# Editing a nanobody against XisI

The target is the XisI protein from Cuspidothrix issatschenkoi.

Target sequence: MDRIETYRNMIRNALKSYLDISYANANIRNRAAFDSESDQYLIISEGWAEKKHLHSCLIHIEIINGKVWIQCDNTEYGVANELMQSGIPKEDIVLGFHEPNVRQYTGFAVA

Starting nanobody, numbered sequentially along the chain: QVQLQESGGGLVQAGGSLRLSCAASGNIYLIGYMGWYRQAPGKEREFVAAIYGRRNTIYADSVKGRFTISRDNAKNTVYLQMNSLKPEDTAVYYCASNQNKYWGQGTQVTVSS

Predicted structure:
């Protein structure tokens, strides 16, 4: 299994764990949308807190030029640490939700 | 939508300490990233510190070792503990959330020599 396909599997496995999360005091659920052809991996949180529709991206990951880009991460734990612990090297992870000048401080790749 | 409210700024002598707070309200289920930026007169806004997830913290080199960012999830509040303050730390400090989509109005920190 090549390196990119290994990354795809690690991303899918990490993101599936968020589908089982329950939210107190709100009728919210997480939905996955995984597309390996474009390497787009999303978890969408949607539901209702009383009369408010809650609809947002919880996690958005892309693979760009052999690196794993985290474009959105609204989780409490942080998905980058899970990916690193599953075996993706820090130099292949980019915290894309930080502006470019901030990425130098993260300890992950800048691009 | 999220609303951010900074507090805790003020005048302090060099070597002193301040603690800034940023309280978040509104659609708080969307907050995974909180950060502090600052802007001194005549300078561009610069990054200070951020917390992502529960305790993943990053700091600009100019503040590392002197400033500590933390969060209290029960209060939906992020703190910036600023120690060993220098006149160069004088700026308006802004809280930012949700990949810099939401910003507070800022709180002034003035460090006198």
């Amino acid at each position: 299994m090549d390196r990119i396909e290994t990354y795809r599997n690690m991303i899918r496995n990490a993101l599936k764990s968020y589908l089982d999360i329950s939210y107190a005091n709100a009728n919210i659920r997480n939905r996955a949308a995984f597309d390996s052809e474009s390497d787009q991996y999303l978890i969408i949180s949607e539901g209702w807190a009383e009369k408010k529709h809650l609809h947002s991206c919880l996690i958005h990951i892309e693979i760009i030029n052999g690196k794993v880009w985290i474009q959105c991460d609204n989780t409490e734990y942080g998905v980058a640490n899970e990916l690193m612990q599953s075996g993706i090297p820090k130099e292949d992870i980019v915290l894309g939700f930080h502006e470019p000048n901030v990425r130098q401080y993260t300890g992950f790749a800048v691009a | 939508q999220v609303q951010l409210q900074e507090s805790g700024g003020g005048l302090v002598q060099a070597g002193g300490s301040l603690r800034l707070s940023c309280a978040a309200s509104g659609n708080i289920y969307l907050i995974g990233y909180m950060g502090w930026y600052r802007q001194a007169p005549g300078k561009e806004r610069e990054f200070v510190a951020a917390i992502y997830g529960r305790r993943n913290t990053i700091y600009a080199d100019s503040v590392k070792g002197r400033f500590t960012i933390s969060r209290d999830n029960a209060k939906n509040t992020v703190y910036l503990q600023m120690n060993s303050l220098k006149p160069e730390d004088t700026a308006v400090y802004y809280c930012a959330s949700n990949q810099n989509k939401y910003w507070g109005q800022g709180t002034q920190v003035t460090v006198s020599s």

Every structure and every statement about binding here comes from computation, not from experiment.

## Mutant 1: Q99W

Q99W, in CDR3 of the starting template, is expected to reduce affinity sharply. The binder's Gln99 rests against target Phe97, and with tryptophan there, no reliable binding arrangement emerges. An aromatic partner for phenylalanine is chemically plausible, but the rigid indole may not fit where a slender, flexible glutamine does.

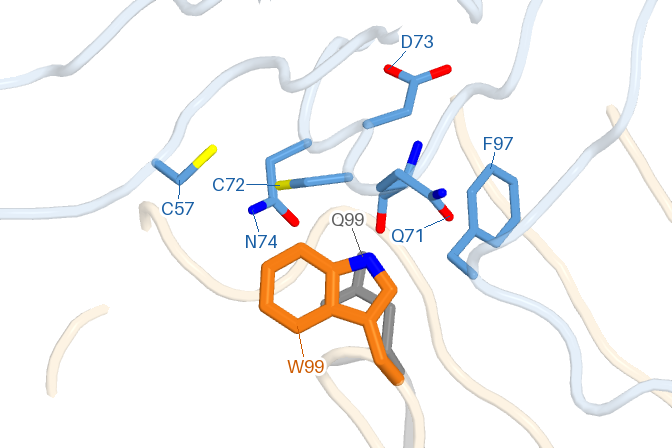
Q99W near target Cys72, Asn74 and Phe97, with the old side chain in gray, the new one in orange and target residues in blue. These views use one predicted model apiece and draw its polar contacts as dashes; the discussion ignores those that don't recur across predictions.

## Mutant 2: G32S + Y33V + Y52P + Q99Y

G32S + Y33V + Y52P + Q99Y, spanning all three CDRs, gives a large predicted loss. In the template, Tyr33 lies against target Phe97 and His98, while Tyr52 hydrogen-bonds to target Asp73 and the backbone of Val79 and Ala80. The mutant cannot be placed with confidence. Removing both rings probably strips away much of the contact surface, though no single edit can be blamed.

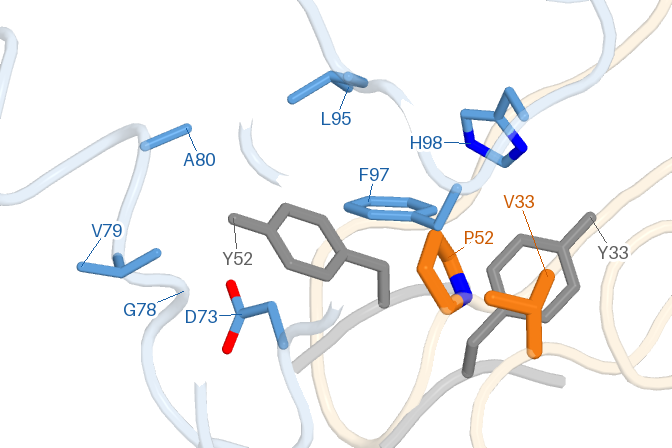
Y52P and Y33V beside target Asp73, Phe97 and His98.

## Mutant 3: Y52W

Y52W, in CDR2, leaves predicted affinity about unchanged, and the template keeps tyrosine. The tyrosine's hydrogen bonds vanish, as does one from binder Asn56 to target Asn81, but tryptophan settles against target Leu95, Phe97 and His98. Its broad ring appears to repay the lost polar contacts through packing.

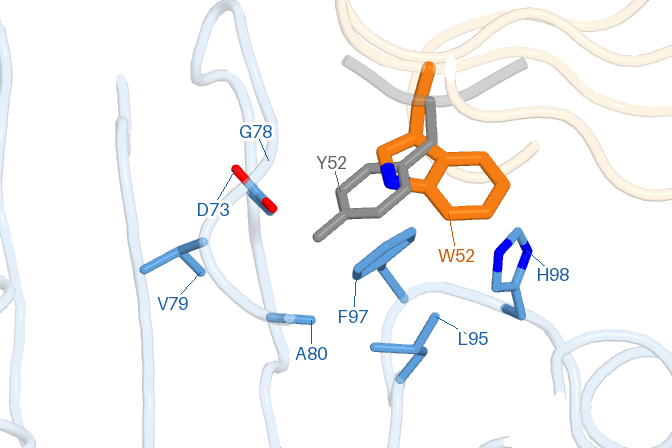
Y52W among target Asp73, Leu95, Phe97 and His98.

## Mutant 4: Y29F

Y29F, in CDR1, is expected to enhance affinity and enters the template. Where tyrosine leans on target Leu54, phenylalanine also reaches target Tyr23, Ile28, Ser45 and Ser56. Binder Leu30 gains contact with target Asn74. Burying a hydroxyl without a partner is costly, so removing it may let the ring sit more snugly in this partly nonpolar patch.

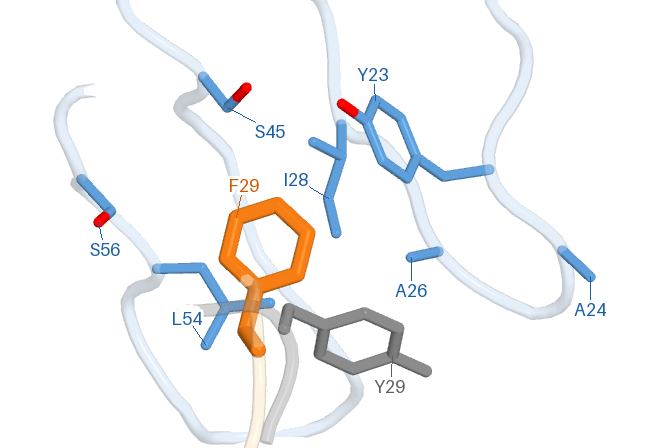
Y29F with target Tyr23, Ile28, Ser45, Leu54 and Ser56.

## Mutant 5: G53Y

The calculation disfavors G53Y, in CDR2. Glycine only grazes target Thr75 and Glu76, whereas tyrosine hydrogen-bonds to target Asp73 and meets Tyr77, Gly78, Ala80 and Phe97. However, binder Phe29, Leu30 and Asn56 lose their contacts with target Ile28, Asn74 and Asn81, respectively. Making room for the ring seems to disturb the rest of the interface.

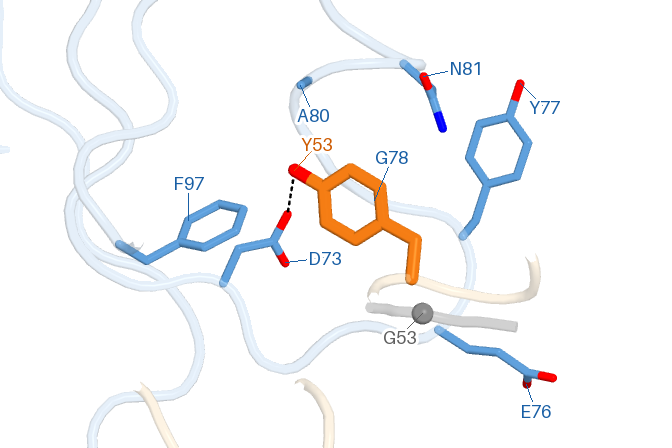
G53Y near target Asp73, Tyr77, Gly78 and Phe97.

## Mutant 6: F29Y + G32P + I58N + N98D

F29Y + G32P + I58N + N98D is predicted to destabilize the complex severely, leaving no dependable bound model. It undoes the phenylalanine edit and puts a polar amide where binder Ile58 meets target His98, Tyr105 and Thr106. Proline, which restricts the backbone and lacks an amide hydrogen, might also break the backbone hydrogen bond from binder Gly32 to target Asn74. These effects cannot be separated.

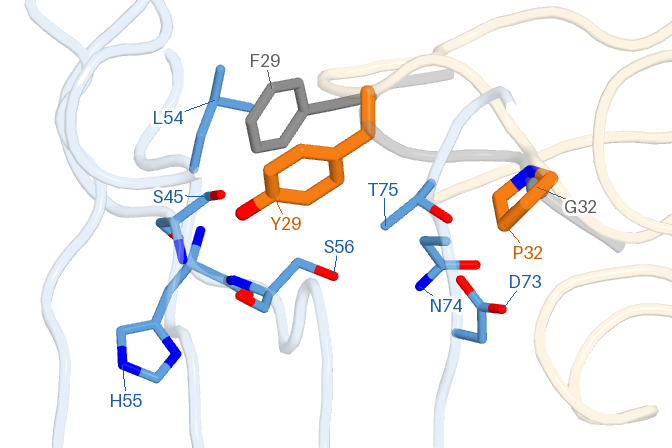
F29Y and G32P, laid onto the template's pose, near target Leu54, Ser56 and Asn74.

## Mutant 7: L30N

L30N, in CDR1, is essentially neutral in the calculation and is not kept. Leucine sits against target Ser56, Leu58 and Asn74. Asparagine stays against Asn74, adds a backbone hydrogen bond to it, and hydrogen-bonds to target Ser45 and Ser56. Polar bonding apparently replaces nonpolar packing at about equal value.

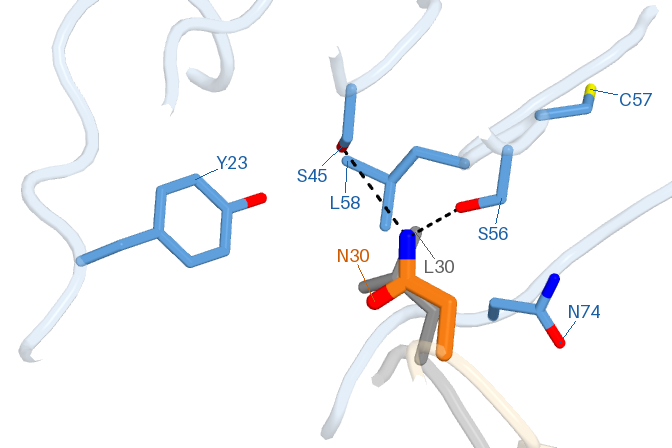
L30N beside target Ser45, Ser56, Leu58 and Asn74.

## Mutant 8: Q99H

A large predicted loss follows from Q99H. Histidine keeps the glutamine's contact with target Phe97 and adds Cys72, while binder Leu30 slips off target Asn74. These modest changes do not explain so steep a drop. Together with Q99W, the result suggests that this CDR3 position tolerates rings poorly.

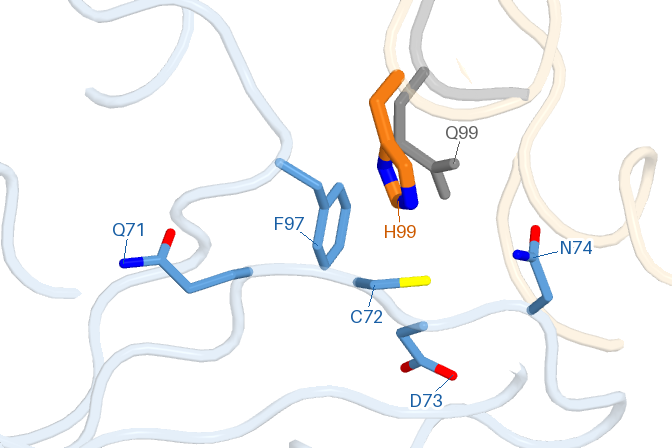
Q99H with target Cys72, Asn74 and Phe97.

## Mutant 9: Y52K

Y52K is strongly disfavored by the calculation. In the current template, Tyr52 lies against target Leu95 and Phe97; with lysine, the binder finds no convincing placement. Since tryptophan is tolerated here, the site probably needs a broad ring, which a flexible, charged chain cannot supply despite the acidic target residues nearby.

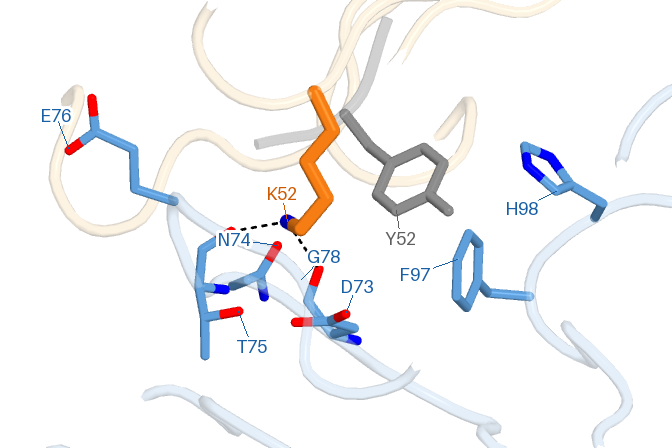
Y52K near target Asp73, Glu76 and Phe97.

## Mutant 10: N56V

N56V, in CDR2, is expected to reduce affinity greatly. Asparagine hydrogen-bonds to target Asn81 and the backbone of Tyr77, while valine merely brushes target Asn81 and Phe108. The bond from binder framework residue Tyr37 to target Glu99 also disappears. Valine's side chain cannot hydrogen-bond and seems too short to compensate by packing.

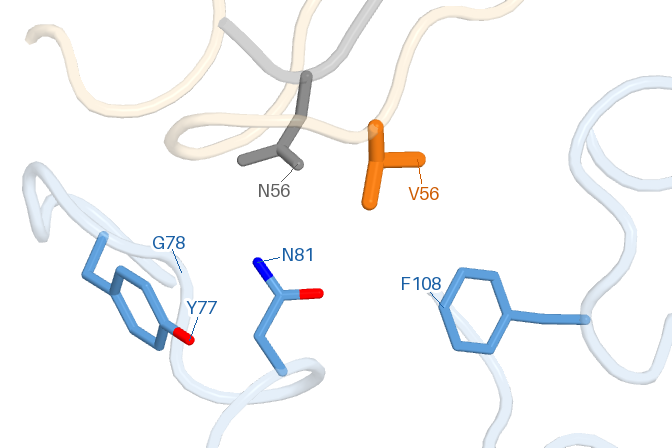
N56V beside target Tyr77, Asn81 and Phe108.

## Mutant 11: N56H

N56H is predicted to stabilize the complex and joins Y29F in the template. Histidine trades the asparagine's hydrogen bonds for one to the backbone of target Thr106, and rests against Thr106 and Phe108. Unlike valine, it offers both a polar group and a flat surface, which may explain the gain.

CDR1 contacts shift too. Binder Ile28 now meets target Ile28 and Leu54, binder Leu30 moves from target Asn74 to Thr75, and binder Tyr33 leaves target His98.

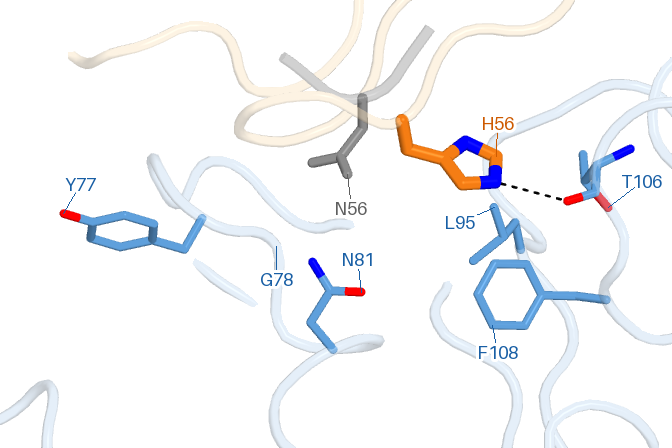
N56H with target Tyr77, Asn81, Thr106 and Phe108.

## Mutant 12: L30G

L30G brings a predicted loss. Leucine covers target Thr75 and Glu76, whereas glycine hardly reaches target Asn74. Although some contacts form elsewhere, binder Ile28 loses its packing and Gly32 its backbone hydrogen bond. Asparagine was tolerated in an earlier template, so CDR1 may simply need a side chain here to hold its shape.

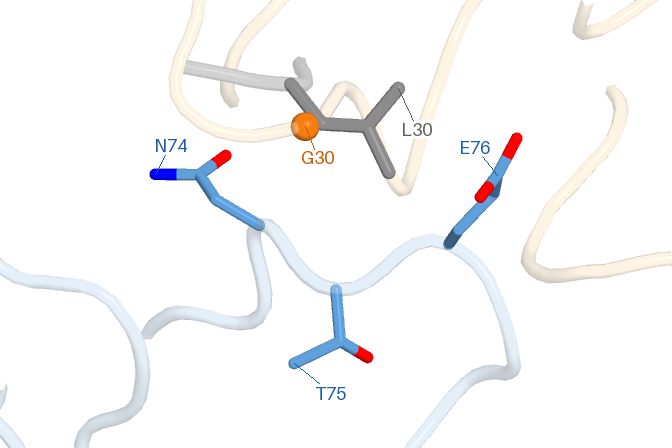
L30G near target Asn74, Thr75 and Glu76.

## Mutant 13: L30N + I31H + I58V + Y59W

The calculation heavily disfavors L30N + I31H + I58V + Y59W. Binder Asn30 gives up the leucine's packing and Val58 falls short of target His98, while binder positions 31 and 59 remain marginal to the interface. Hydrogen bonds from binder Gly32 to target Asn74 and from binder Gln99 to the target Gln71 backbone also go. Several separate losses may be adding up.

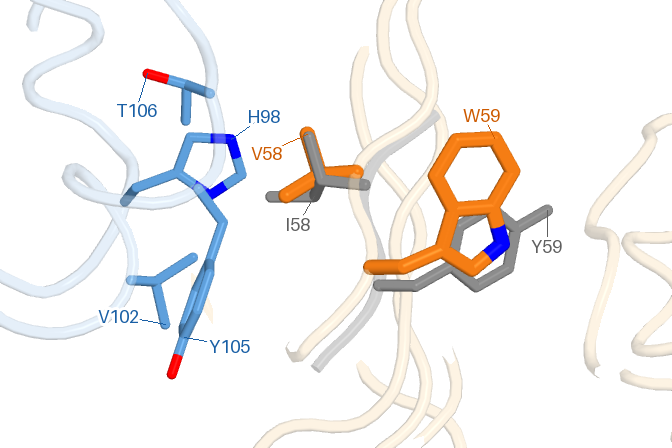
I58V and Y59W beside target His98, Tyr105 and Thr106.

## Mutant 14: F29E + L30S + Y33T + Y59F

F29E + L30S + Y33T + Y59F is expected to reduce affinity. Binder Glu29 all but abandons the patch around target Leu54, and binder Thr33 only skims target Asp73 and Phe97, which the tyrosine covered. Binder Ser30 and Gln99 pick up contacts with target Asn74. These evidently do not offset the losses, of which the two CDR1 rings are plausible but unisolated causes.

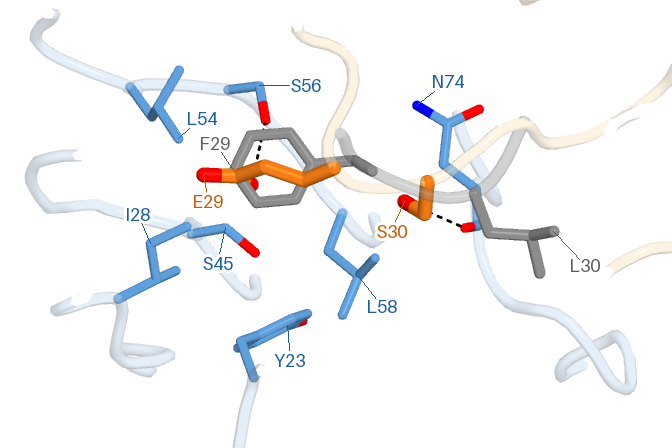
F29E and L30S with target Tyr23, Leu54, Ser56 and Asn74.

## Mutant 15: I58V

On its own, the CDR2 edit I58V is predicted to destabilize the complex. Valine retains target Tyr105 and Thr106 but loses His98, and nearby binder His56 switches from target Thr106 to Asn81. Isoleucine's one extra carbon appears to complete the fit and may help position the histidine.

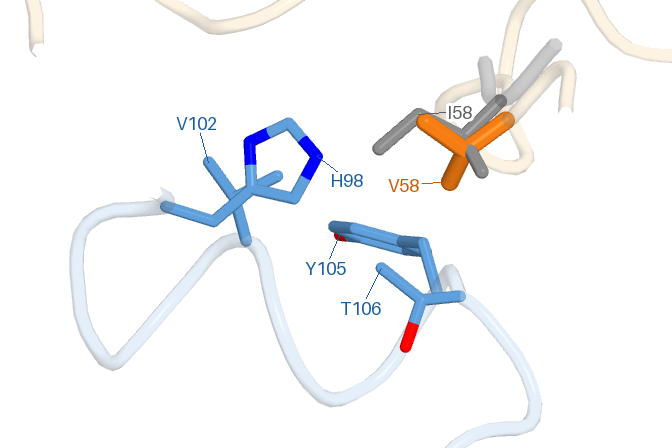
I58V among target His98, Val102, Tyr105 and Thr106.

## Mutant 16: Y52N

Y52N produces a steep predicted loss. Here the template's tyrosine hydrogen-bonds to target Asp73 and the Val79 and Ala80 backbone, and also nestles against Gly78, Leu95 and Phe97. Asparagine makes only glancing contact with target residues 76 to 78, and CDR1 contacts rearrange. As with lysine, polarity without a large ring seems insufficient.

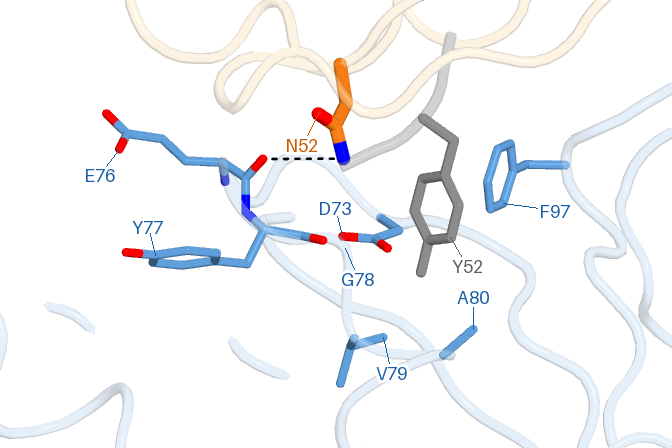
Y52N near target Asp73, Gly78, Ala80 and Phe97.

## Mutant 17: N100Y

N100Y, in CDR3, is disfavored by the calculation. Asparagine scarcely meets target Glu99, whereas tyrosine lies against target His98 and Glu99, hydrogen-bonding to the former and to the latter's backbone. Meanwhile binder Ile28 and Phe29 both lose target Ile28, and binder Ile28 also loses target Leu54. As with G53Y, a local gain seems to come at CDR1's expense.

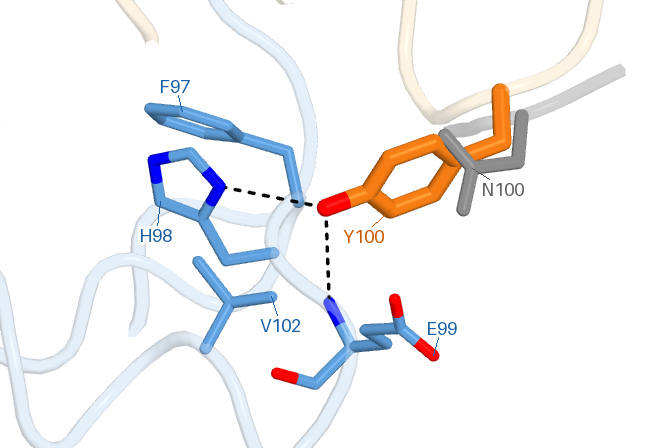
N100Y beside target Phe97, His98 and Glu99.

## Mutant 18: I28W + Y33E + R55D + K101S

I28W + Y33E + R55D + K101S gives a predicted gain, and all four edits pass into the template. In CDR1, Trp28 keeps the isoleucine's contacts with target Ile28 and Leu54 and extends to Ser45, His55 and Ser56, while binder Phe29 withdraws from much of that patch. Binder Glu33 touches target Phe97 and His98, where tyrosine touched Asp73 and Phe97.

Binder Gln99 gains packing with target Cys72 and hydrogen bonds to Asn74 and the Asp73 backbone. Binder positions 55 and 101 make no lasting contact before or after. The indole's wider coverage is an attractive explanation, but no mutant tests it alone.

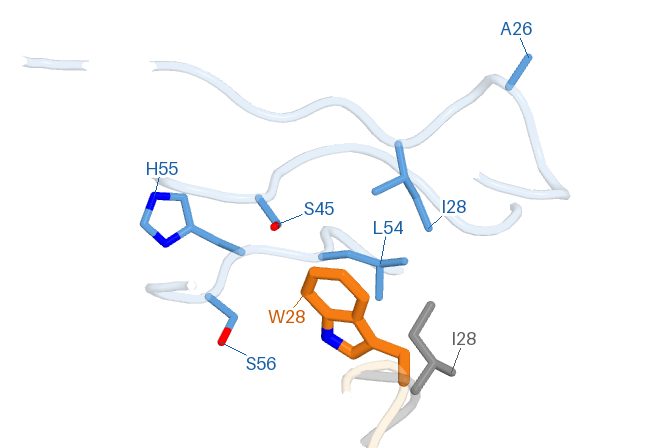
I28W with target Ile28, Ser45, Leu54, His55 and Ser56.

## Mutant 19: N100R

N100R is expected to reduce affinity, so Asn100 stays. Both side chains only graze target Asn74, giving no local explanation. Farther away, binder Trp28 loses target Ser45 and binder Leu30 loses target Thr75, hinting again that a bulky residue here unsettles CDR1.

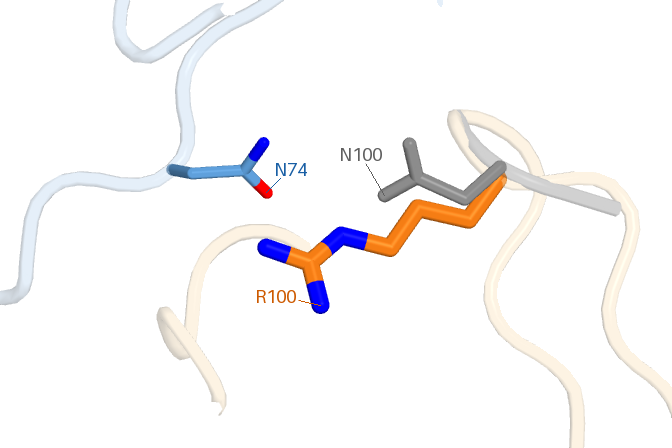
N100R near target Asn74.

## The final design

The best design is mutant 18, which carries I28W + Y29F + Y33E + R55D + N56H + K101S relative to the start. It is predicted to bind far better than the starting nanobody, and its interface is modelled with confidence.

Final sequence: QVQLQESGGGLVQAGGSLRLSCAASGNWFLIGEMGWYRQAPGKEREFVAAIYGRDHTIYADSVKGRFTISRDNAKNTVYLQMNSLKPEDTAVYYCASNQNSYWGQGTQVTVSS

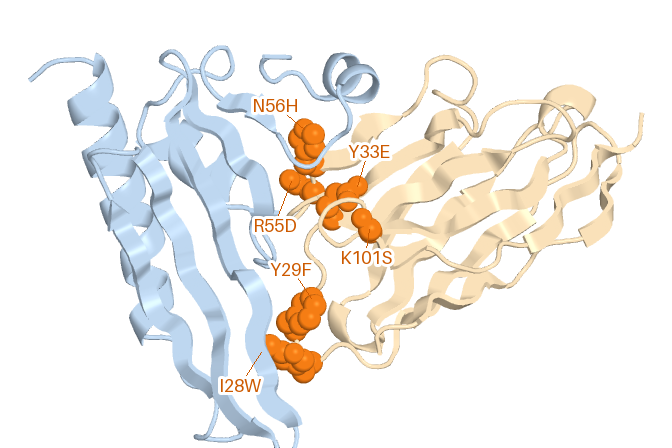
The whole final complex, with the target in pale blue, the binder in pale orange and side chains that differ from the start as orange spheres.

## What XisI wants from a binder

In CDR2, the predictions favor a large aromatic residue at binder position 52, against target Leu95 and Phe97. Tyrosine also bonds to target Asp73 and the nearby backbone, though tryptophan does about as well in the starting design. Binder position 56 favors a side chain able to hydrogen-bond, preferably histidine facing target Thr106 and Phe108. Position 58 favors isoleucine, which spans target His98, Tyr105 and Thr106.

In CDR1, the predictions favor nonpolar aromatic coverage around target Leu54 and Ser56, supplied by binder Trp28 and Phe29, although only the phenylalanine is tested alone. Binder position 30 accepts leucine or, as a single edit, asparagine. In CDR3, flexible, polar Gln99 suits the site formed by target Cys72, Asp73, Asn74 and Phe97. The binder's framework Phe47, against target Val102 and Tyr105, and its Arg54, backbone-bonded to target Glu76 and Tyr77, also form part of the interface but are never varied.

The calculations argue against lysine or asparagine at binder position 52, valine at 56 or 58, glycine at 30, rings at 99, and added bulk at 53 or 100. They favor edits that fit the interface as a whole, since new contacts in one loop can cost more in another.